The target is a thioredoxin-domain-containing protein from Pleosporomycetidae.

Target sequence: MVTEISAQSEFQTLLNDHTYLVADFFATWCPPCKAIAPLYEQLSKANSAPGKVTFTKINIDEVPELTAQFQISAIPTFLIFKNGKQIEEIRSANAPALKKNVENIAAEVKGGGAQEQEEEKKKLEFEEDF

Starting nanobody (binder), numbered sequentially: QVQLQESGGGVVGPGGSLRLACAFSGRISSTLAVAWFRQTPGEERDFVAAIDWADGATSYGDFVEGRFTITRDNAKNTVNLQMNFLKPEDTADYYCAALSESPGAMYLLYWGQGTQVTVSS

All structures and outcomes here were computed, and none was confirmed by experiment.

## Candidate 1: A33S+L99P

The A33S+L99P variant was predicted to bind far worse than the starting design, which remained the current lead. The binder's Ala33, in CDR1, had rested against target Trp29 and Pro31, while its Leu99, in CDR3, reached target Trp29, Cys30, Pro32 and Ile75. Serine added polarity to this nonpolar patch, and proline shortened the side chain and constrained the backbone. No reliable pose emerged, and either change could have been responsible.

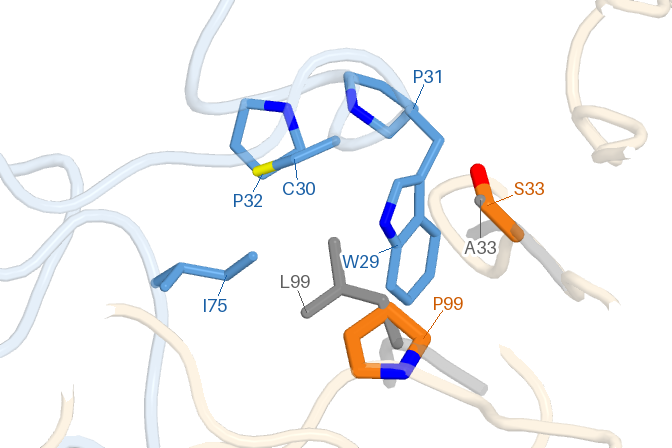
L99P and A33S overlaid on the earlier pose near target Trp29, Pro31 and Ile75, with old side chains gray, new ones orange and target residues blue. Each close-up shows one of several predicted models, with close polar atoms joined by dashes; the text counts only contacts that most of the models share.

## Candidate 2: A105E+Y107M

The model said A105E+Y107M greatly weakened the interface, leaving the placement uncertain. Both positions had formed backbone hydrogen bonds from CDR3: Ala105 with target Ala93, and Tyr107 with target Ile75. Tyr107 also lay against target Pro32 and Ala93. Aromatic rings pack well against proline, so flexible methionine may have been a poor substitute, though the added charge could also have mattered.

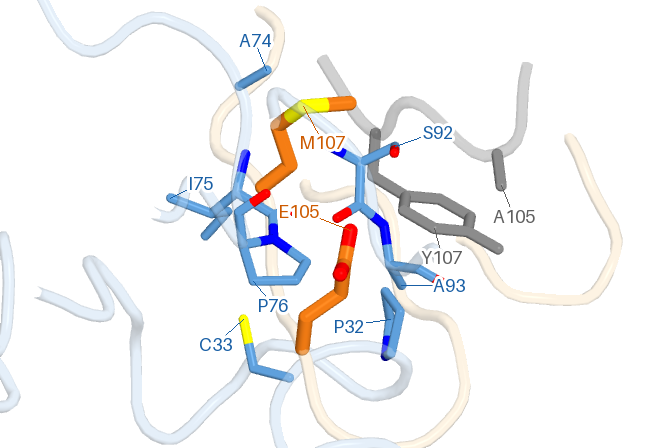
Y107M and A105E overlaid on the earlier pose near target Pro32, Ile75 and Ala93.

## Candidate 3: L32Y+Y107L

With L32Y+Y107L, predicted binding came out much weaker than for the current lead. The binder's Leu32, in CDR1, had shared target Pro32 with Tyr107. The mutations enlarged one neighbor of that proline and removed the other's ring. No dependable pose resulted, suggesting that the two shapes were not interchangeable.

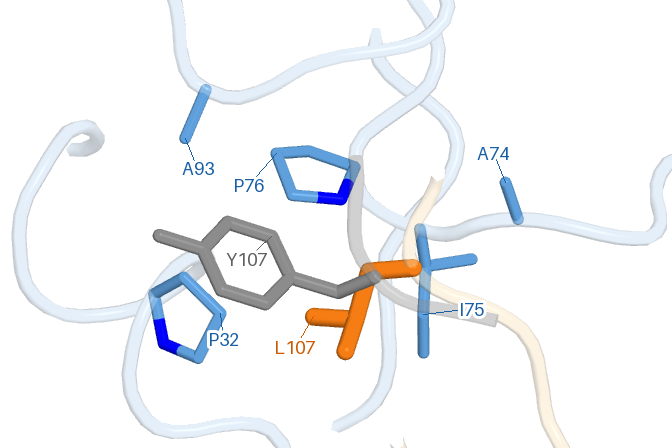
Y107L overlaid on the earlier pose near target Pro32, Ile75 and Ala93.

## Candidate 4: A35Q+A105N

With A35Q+A105N engineered into the binder, the target was expected to find it a far looser partner, and no convincing complex formed. The binder's Ala35, in CDR1, had sat against target Trp29, where a longer, polar glutamine might crowd the ring. Asparagine at binder position 105 could in principle have kept the backbone bond to target Ala93, making glutamine the likelier culprit.

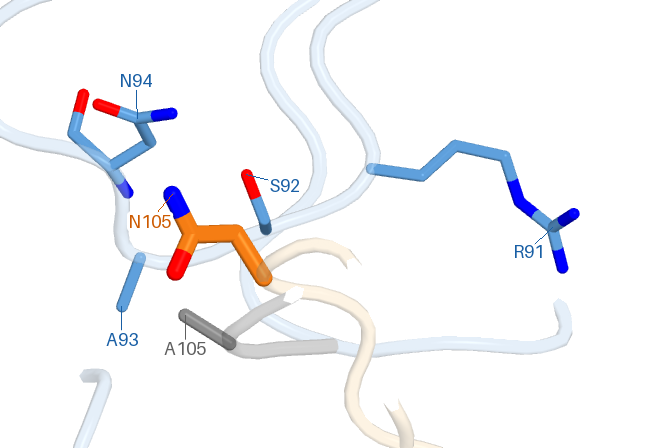
A105N overlaid on the earlier pose near target Ser92, Ala93 and Asn94.

## Candidate 5: L32E+L99Y

Against the target, the L32E+L99Y form performed far worse in the prediction than the current lead. Both binder leucines had touched target Pro32. Glutamate brought charge to that nonpolar surface, while tyrosine needed more room than Leu99 between target Trp29 and Ile75. Without a trustworthy pose, both explanations remained inferences.

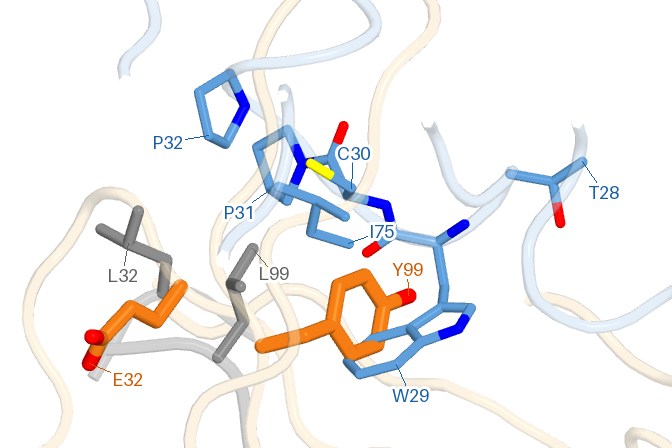
L99Y and L32E overlaid on the earlier pose near target Trp29, Pro32 and Ile75.

## Candidate 6: L99I+L109F

Scoring L99I+L109F suggested much poorer binding, with no settled pose. The binder's Leu109, in CDR3, had nestled against target Trp29, Ile60, Ser73 and Ile75, and its backbone hydrogen-bonded to Ser73. Both replacements stayed hydrophobic, but isoleucine branches closer to the backbone and phenylalanine is bulkier. Shape therefore seemed to matter in at least one of these positions.

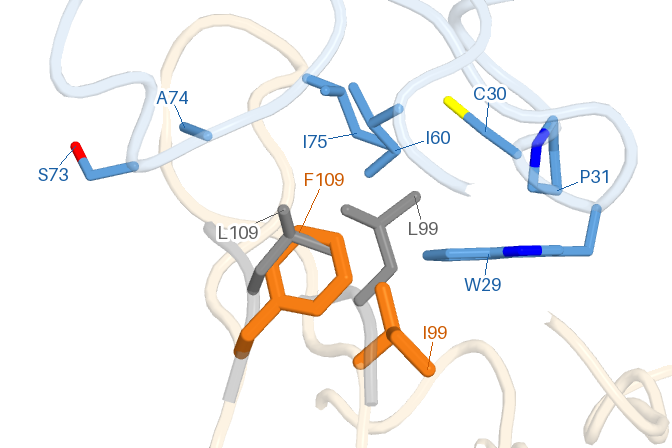
L109F and L99I with target Trp29, Ile60, Ser73 and Ile75.

## Candidate 7: A33F+M106V

The A33F+M106V variant was predicted to bind far worse than the current lead and could not be placed reliably. Phenylalanine put a large ring where the binder's Ala33 had fitted against target Trp29 and Pro31. Valine shortened CDR3 Met106, which had touched target Ala74 and Arg91. Crowding or lost reach could have explained the result.

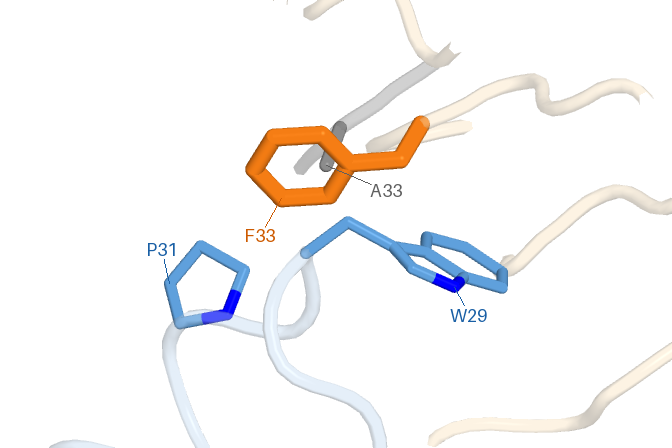
A33F with target Trp29 and Pro31.

## Candidate 8: L99F+A105H

The model said L99F+A105H severely weakened the interface and gave no credible pose. Histidine introduced a ring beside the backbone bond to target Ala93, and phenylalanine enlarged the binder side chain facing target Trp29, Cys30, Pro32 and Ile75. Proline, tyrosine, isoleucine and phenylalanine had now all fared badly in place of Leu99. This suggested a leucine-shaped space, although each had come with a second mutation.

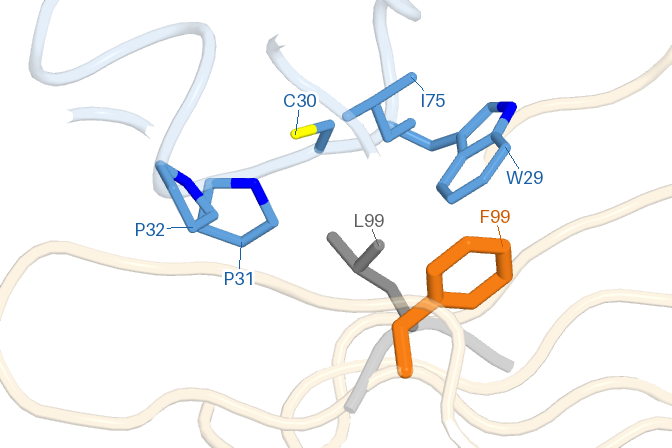
L99F with target Trp29, Cys30, Pro32 and Ile75.

## Candidate 9: L32M+A105M

With L32M+A105M, predicted binding came out stronger than for the current lead. The binder's Met32 touched target Pro31, whereas Leu32 had touched Pro32, and Met105 kept the backbone hydrogen bond to target Ala93. Flexible, nonpolar methionine may have settled more comfortably against the prolines at the start of the target helix, but neither mutation could be credited alone. Both were carried forward in the new lead.

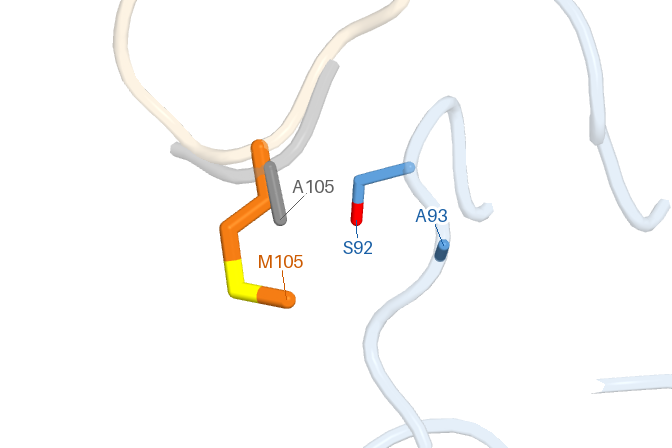
A105M with target Ser92 and Ala93.

## Candidate 10: D52G+G104D

With D52G+G104D engineered in, the target was expected to find the binder a much looser partner than the current lead. The binder's Asp52, in CDR2, had only grazed target Pro31, as CDR3 Gly104 had target Ser92. Neither replacement held a consistent contact, and binder Leu109 lost touch with target Ile60. Such marginal contacts hardly explained so large a loss. Removing one glycine and adding another may have altered the loop shapes.

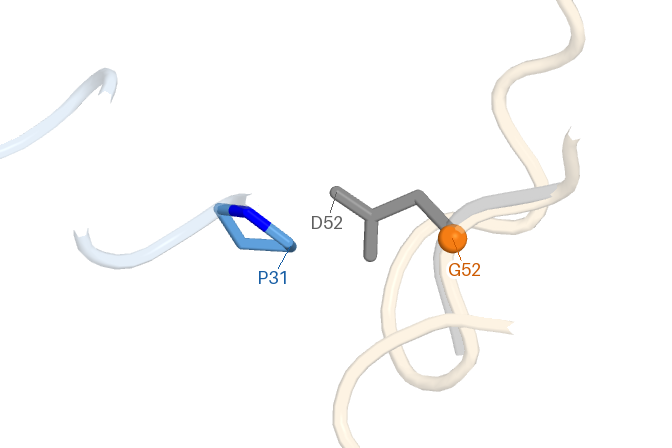
D52G with target Pro31.

## Candidate 11: G104A+L109S

Against the target, the G104A+L109S form was predicted to perform far worse than the current lead, with no dependable pose. Small, polar serine probably could not replace the binder's Leu109 against target Trp29, Ile60 and Ile75. Alanine may also have restricted a CDR3 bend that relied on Gly104.

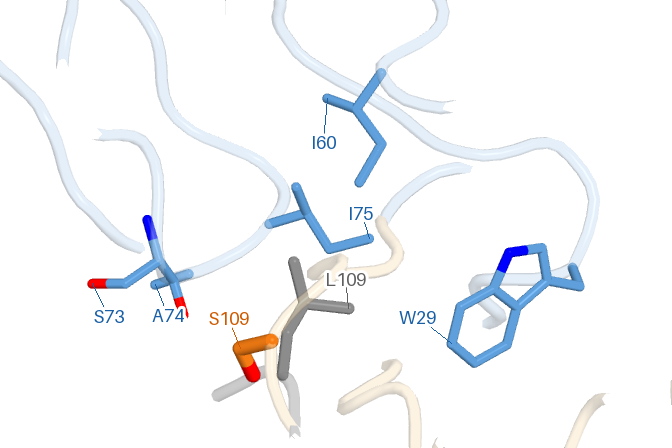
L109S overlaid on the earlier pose near target Trp29, Ile60 and Ile75.

## Candidate 12: A35K+A98F

Scoring A35K+A98F suggested much poorer binding than for the current lead, and the placement became uncertain. The binder's Ala35 had lain against target Trp29, which CDR3 Ala98 only brushed. Lysine, like glutamine before it, probably demanded too much room beside that ring, and phenylalanine added further bulk nearby.

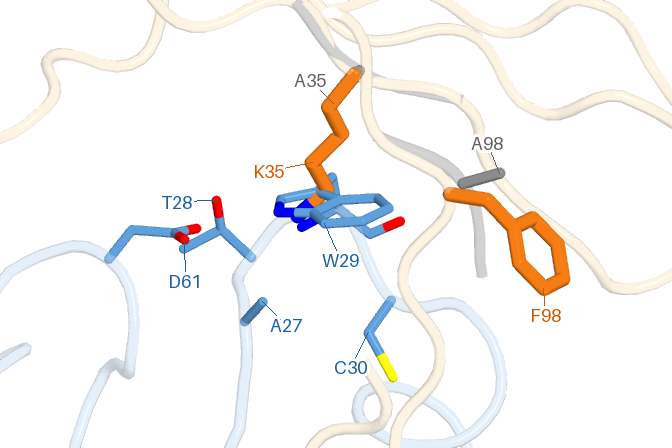
A35K and A98F overlaid on the earlier pose near target Trp29 and Asp61.

## Candidate 13: A33S+G104L

The A33S+G104L variant was predicted to bind far worse than the current lead and lacked a reliable pose. Serine again put a hydroxyl where the binder's Ala33 had met target Trp29 and Pro31. Leucine, like aspartate and alanine, took away the backbone freedom of binder Gly104, which may have mattered more than its faint contact with target Ser92.

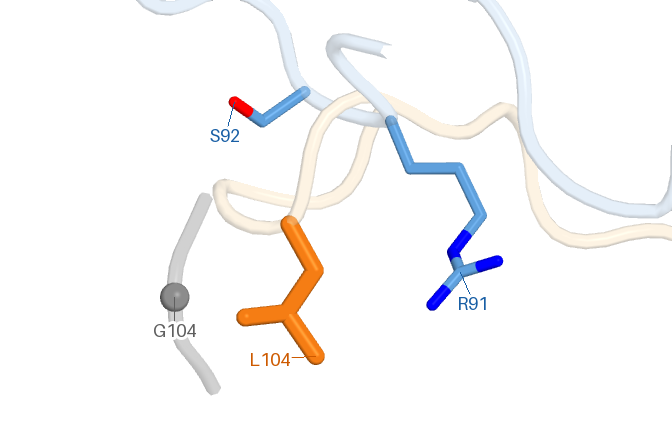
G104L overlaid on the earlier pose near target Arg91 and Ser92.

## Candidate 14: M106V+L108F

The model said M106V+L108F strengthened the interface relative to the current lead. In that lead, CDR3 Leu108 had only skimmed target Ser73 and Ala74, whereas Phe108 lay against Ala74 and Arg91. Binder Val106 kept the contact Met106 had made with Arg91. An aromatic ring suits arginine's long, flat-ended side chain, which plausibly contributed, though Phe108 was not tested alone. Valine's acceptance here also pointed toward A33F as the problem in candidate 7. Both mutations joined the lead.

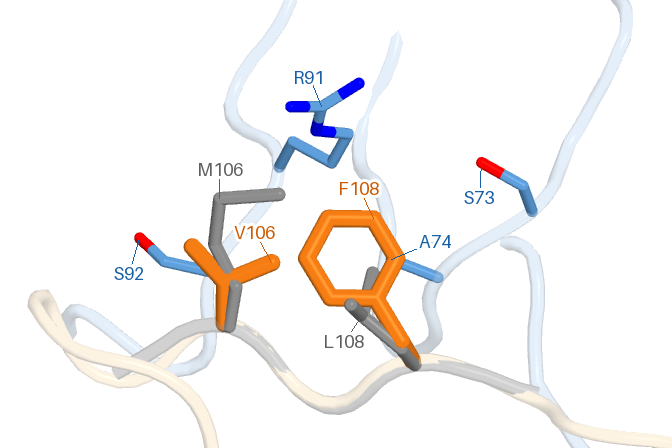
M106V and L108F with target Ser73, Ala74 and Arg91.

## Candidate 15: A50F+F108P

With A50F+F108P, predicted binding came out far weaker than for the current lead. The binder's Ala50, in CDR2, had touched target Trp29, and Phe108 had covered target Ala74 and Arg91. Neither replacement kept a stable contact, and the pose shifted: binder Ala33 and Ala35 left Trp29, and Ala33 also left target Pro31.

New contacts did not compensate. Binder Gly104 formed a backbone hydrogen bond with target Ala93, while binder Met105 and Val106 reached target Ser92 and Pro32, respectively. Phe50 may have displaced the tryptophan, and proline may have distorted CDR3.

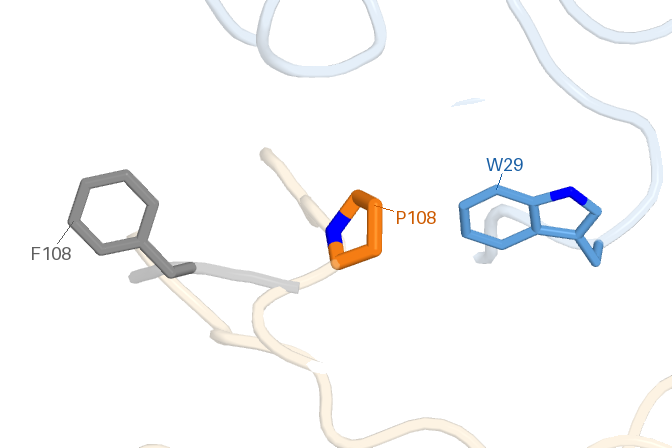
F108P with target Trp29, the old binder overlaid on the new pose.

## Candidate 16: A33S+D52R

With A33S+D52R engineered in, the target was expected to find the binder a far looser partner than the current lead. Binder Ala33 had touched target Trp29 and Pro31, and Asp52 had just reached Pro31. Serine added polarity, while arginine added length and reversed the charge. No credible pose emerged, as with every A33S variant, although serine was never tried alone.

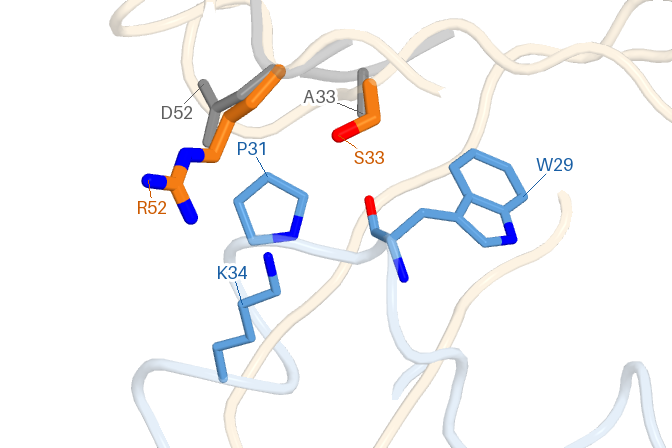
A33S and D52R overlaid on the earlier pose near target Trp29, Pro31 and Lys34.

## Candidate 17: V106Y+Y107D

Against the target, the V106Y+Y107D form was predicted to perform far worse than the current lead, without a settled pose. Tyrosine enlarged the binder residue beside target Arg91, and aspartate put a charge where Tyr107 had covered target Pro32 and Ala93. As with methionine and leucine at position 107, losing the ring was a plausible cause.

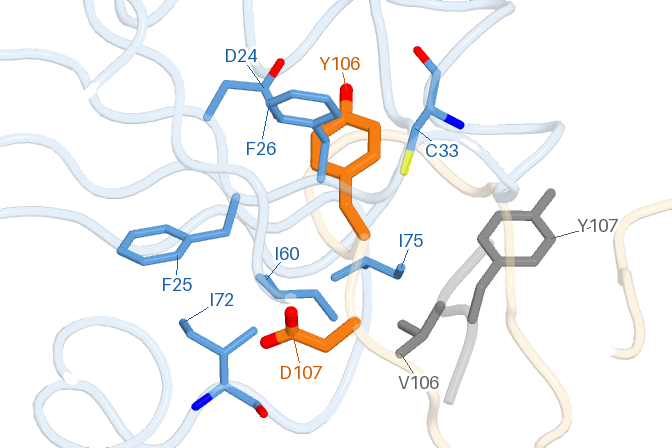
Y107D and V106Y overlaid on the earlier pose near target Cys33, Ile60 and Ile75.

## What the target wants from a binder

The best design was candidate 14, carrying L32M+A105M+M106V+L108F. It was predicted to bind far better than the starting design, with a confidently modelled interface.

Final sequence: QVQLQESGGGVVGPGGSLRLACAFSGRISSTMAVAWFRQTPGEERDFVAAIDWADGATSYGDFVEGRFTITRDNAKNTVNLQMNFLKPEDTADYYCAALSESPGMVYFLYWGQGTQVTVSS

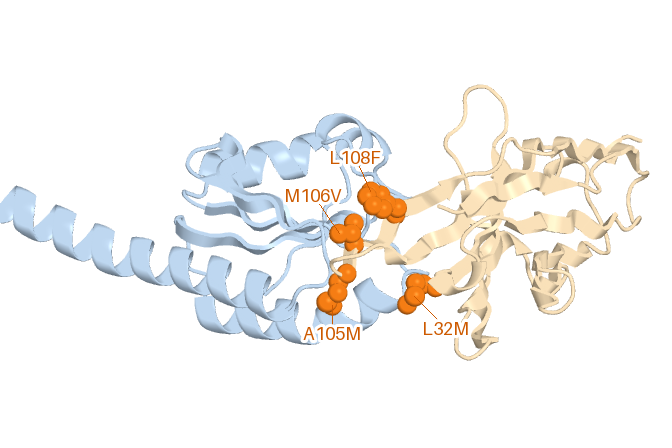
The final complex, with the target pale blue, the binder pale orange and side chains that differ from the start as orange spheres.

The predictions favored a snug, nonpolar pocket for target Trp29. The binder built it from small alanines at 33, 35, 50 and 97, framework Phe37 and Phe47, and Leu99 and Leu109, which also reached target Ile75. Along CDR3, the predictions favored keeping the backbone hydrogen bonds from Met105 to target Ala93, Tyr107 to target Ile75, and Leu109 to target Ser73, with the Tyr107 ring against target Pro32.

The modelled gains came around this core, from methionines at binder positions 32 and 105 and from Val106 with Phe108 beside target Arg91. In the final complex, Met105 also lay against target Ala93, while Met32 had no clear contact. The starting salt bridge between binder Arg45 and target Asp61 was absent, and binder Glu44 sat against target Pro64 near the like-charged Glu65, so the predicted advantage seemed to rest on packing more than charge pairing.

The predictions disfavored bulky or polar replacements for the pocket alanines, reshaping either core leucine, removing the Tyr107 ring, introducing proline into CDR3, and replacing Gly104 or Asp52. Because every mutation came in a pair, each of these preferences remained an inference.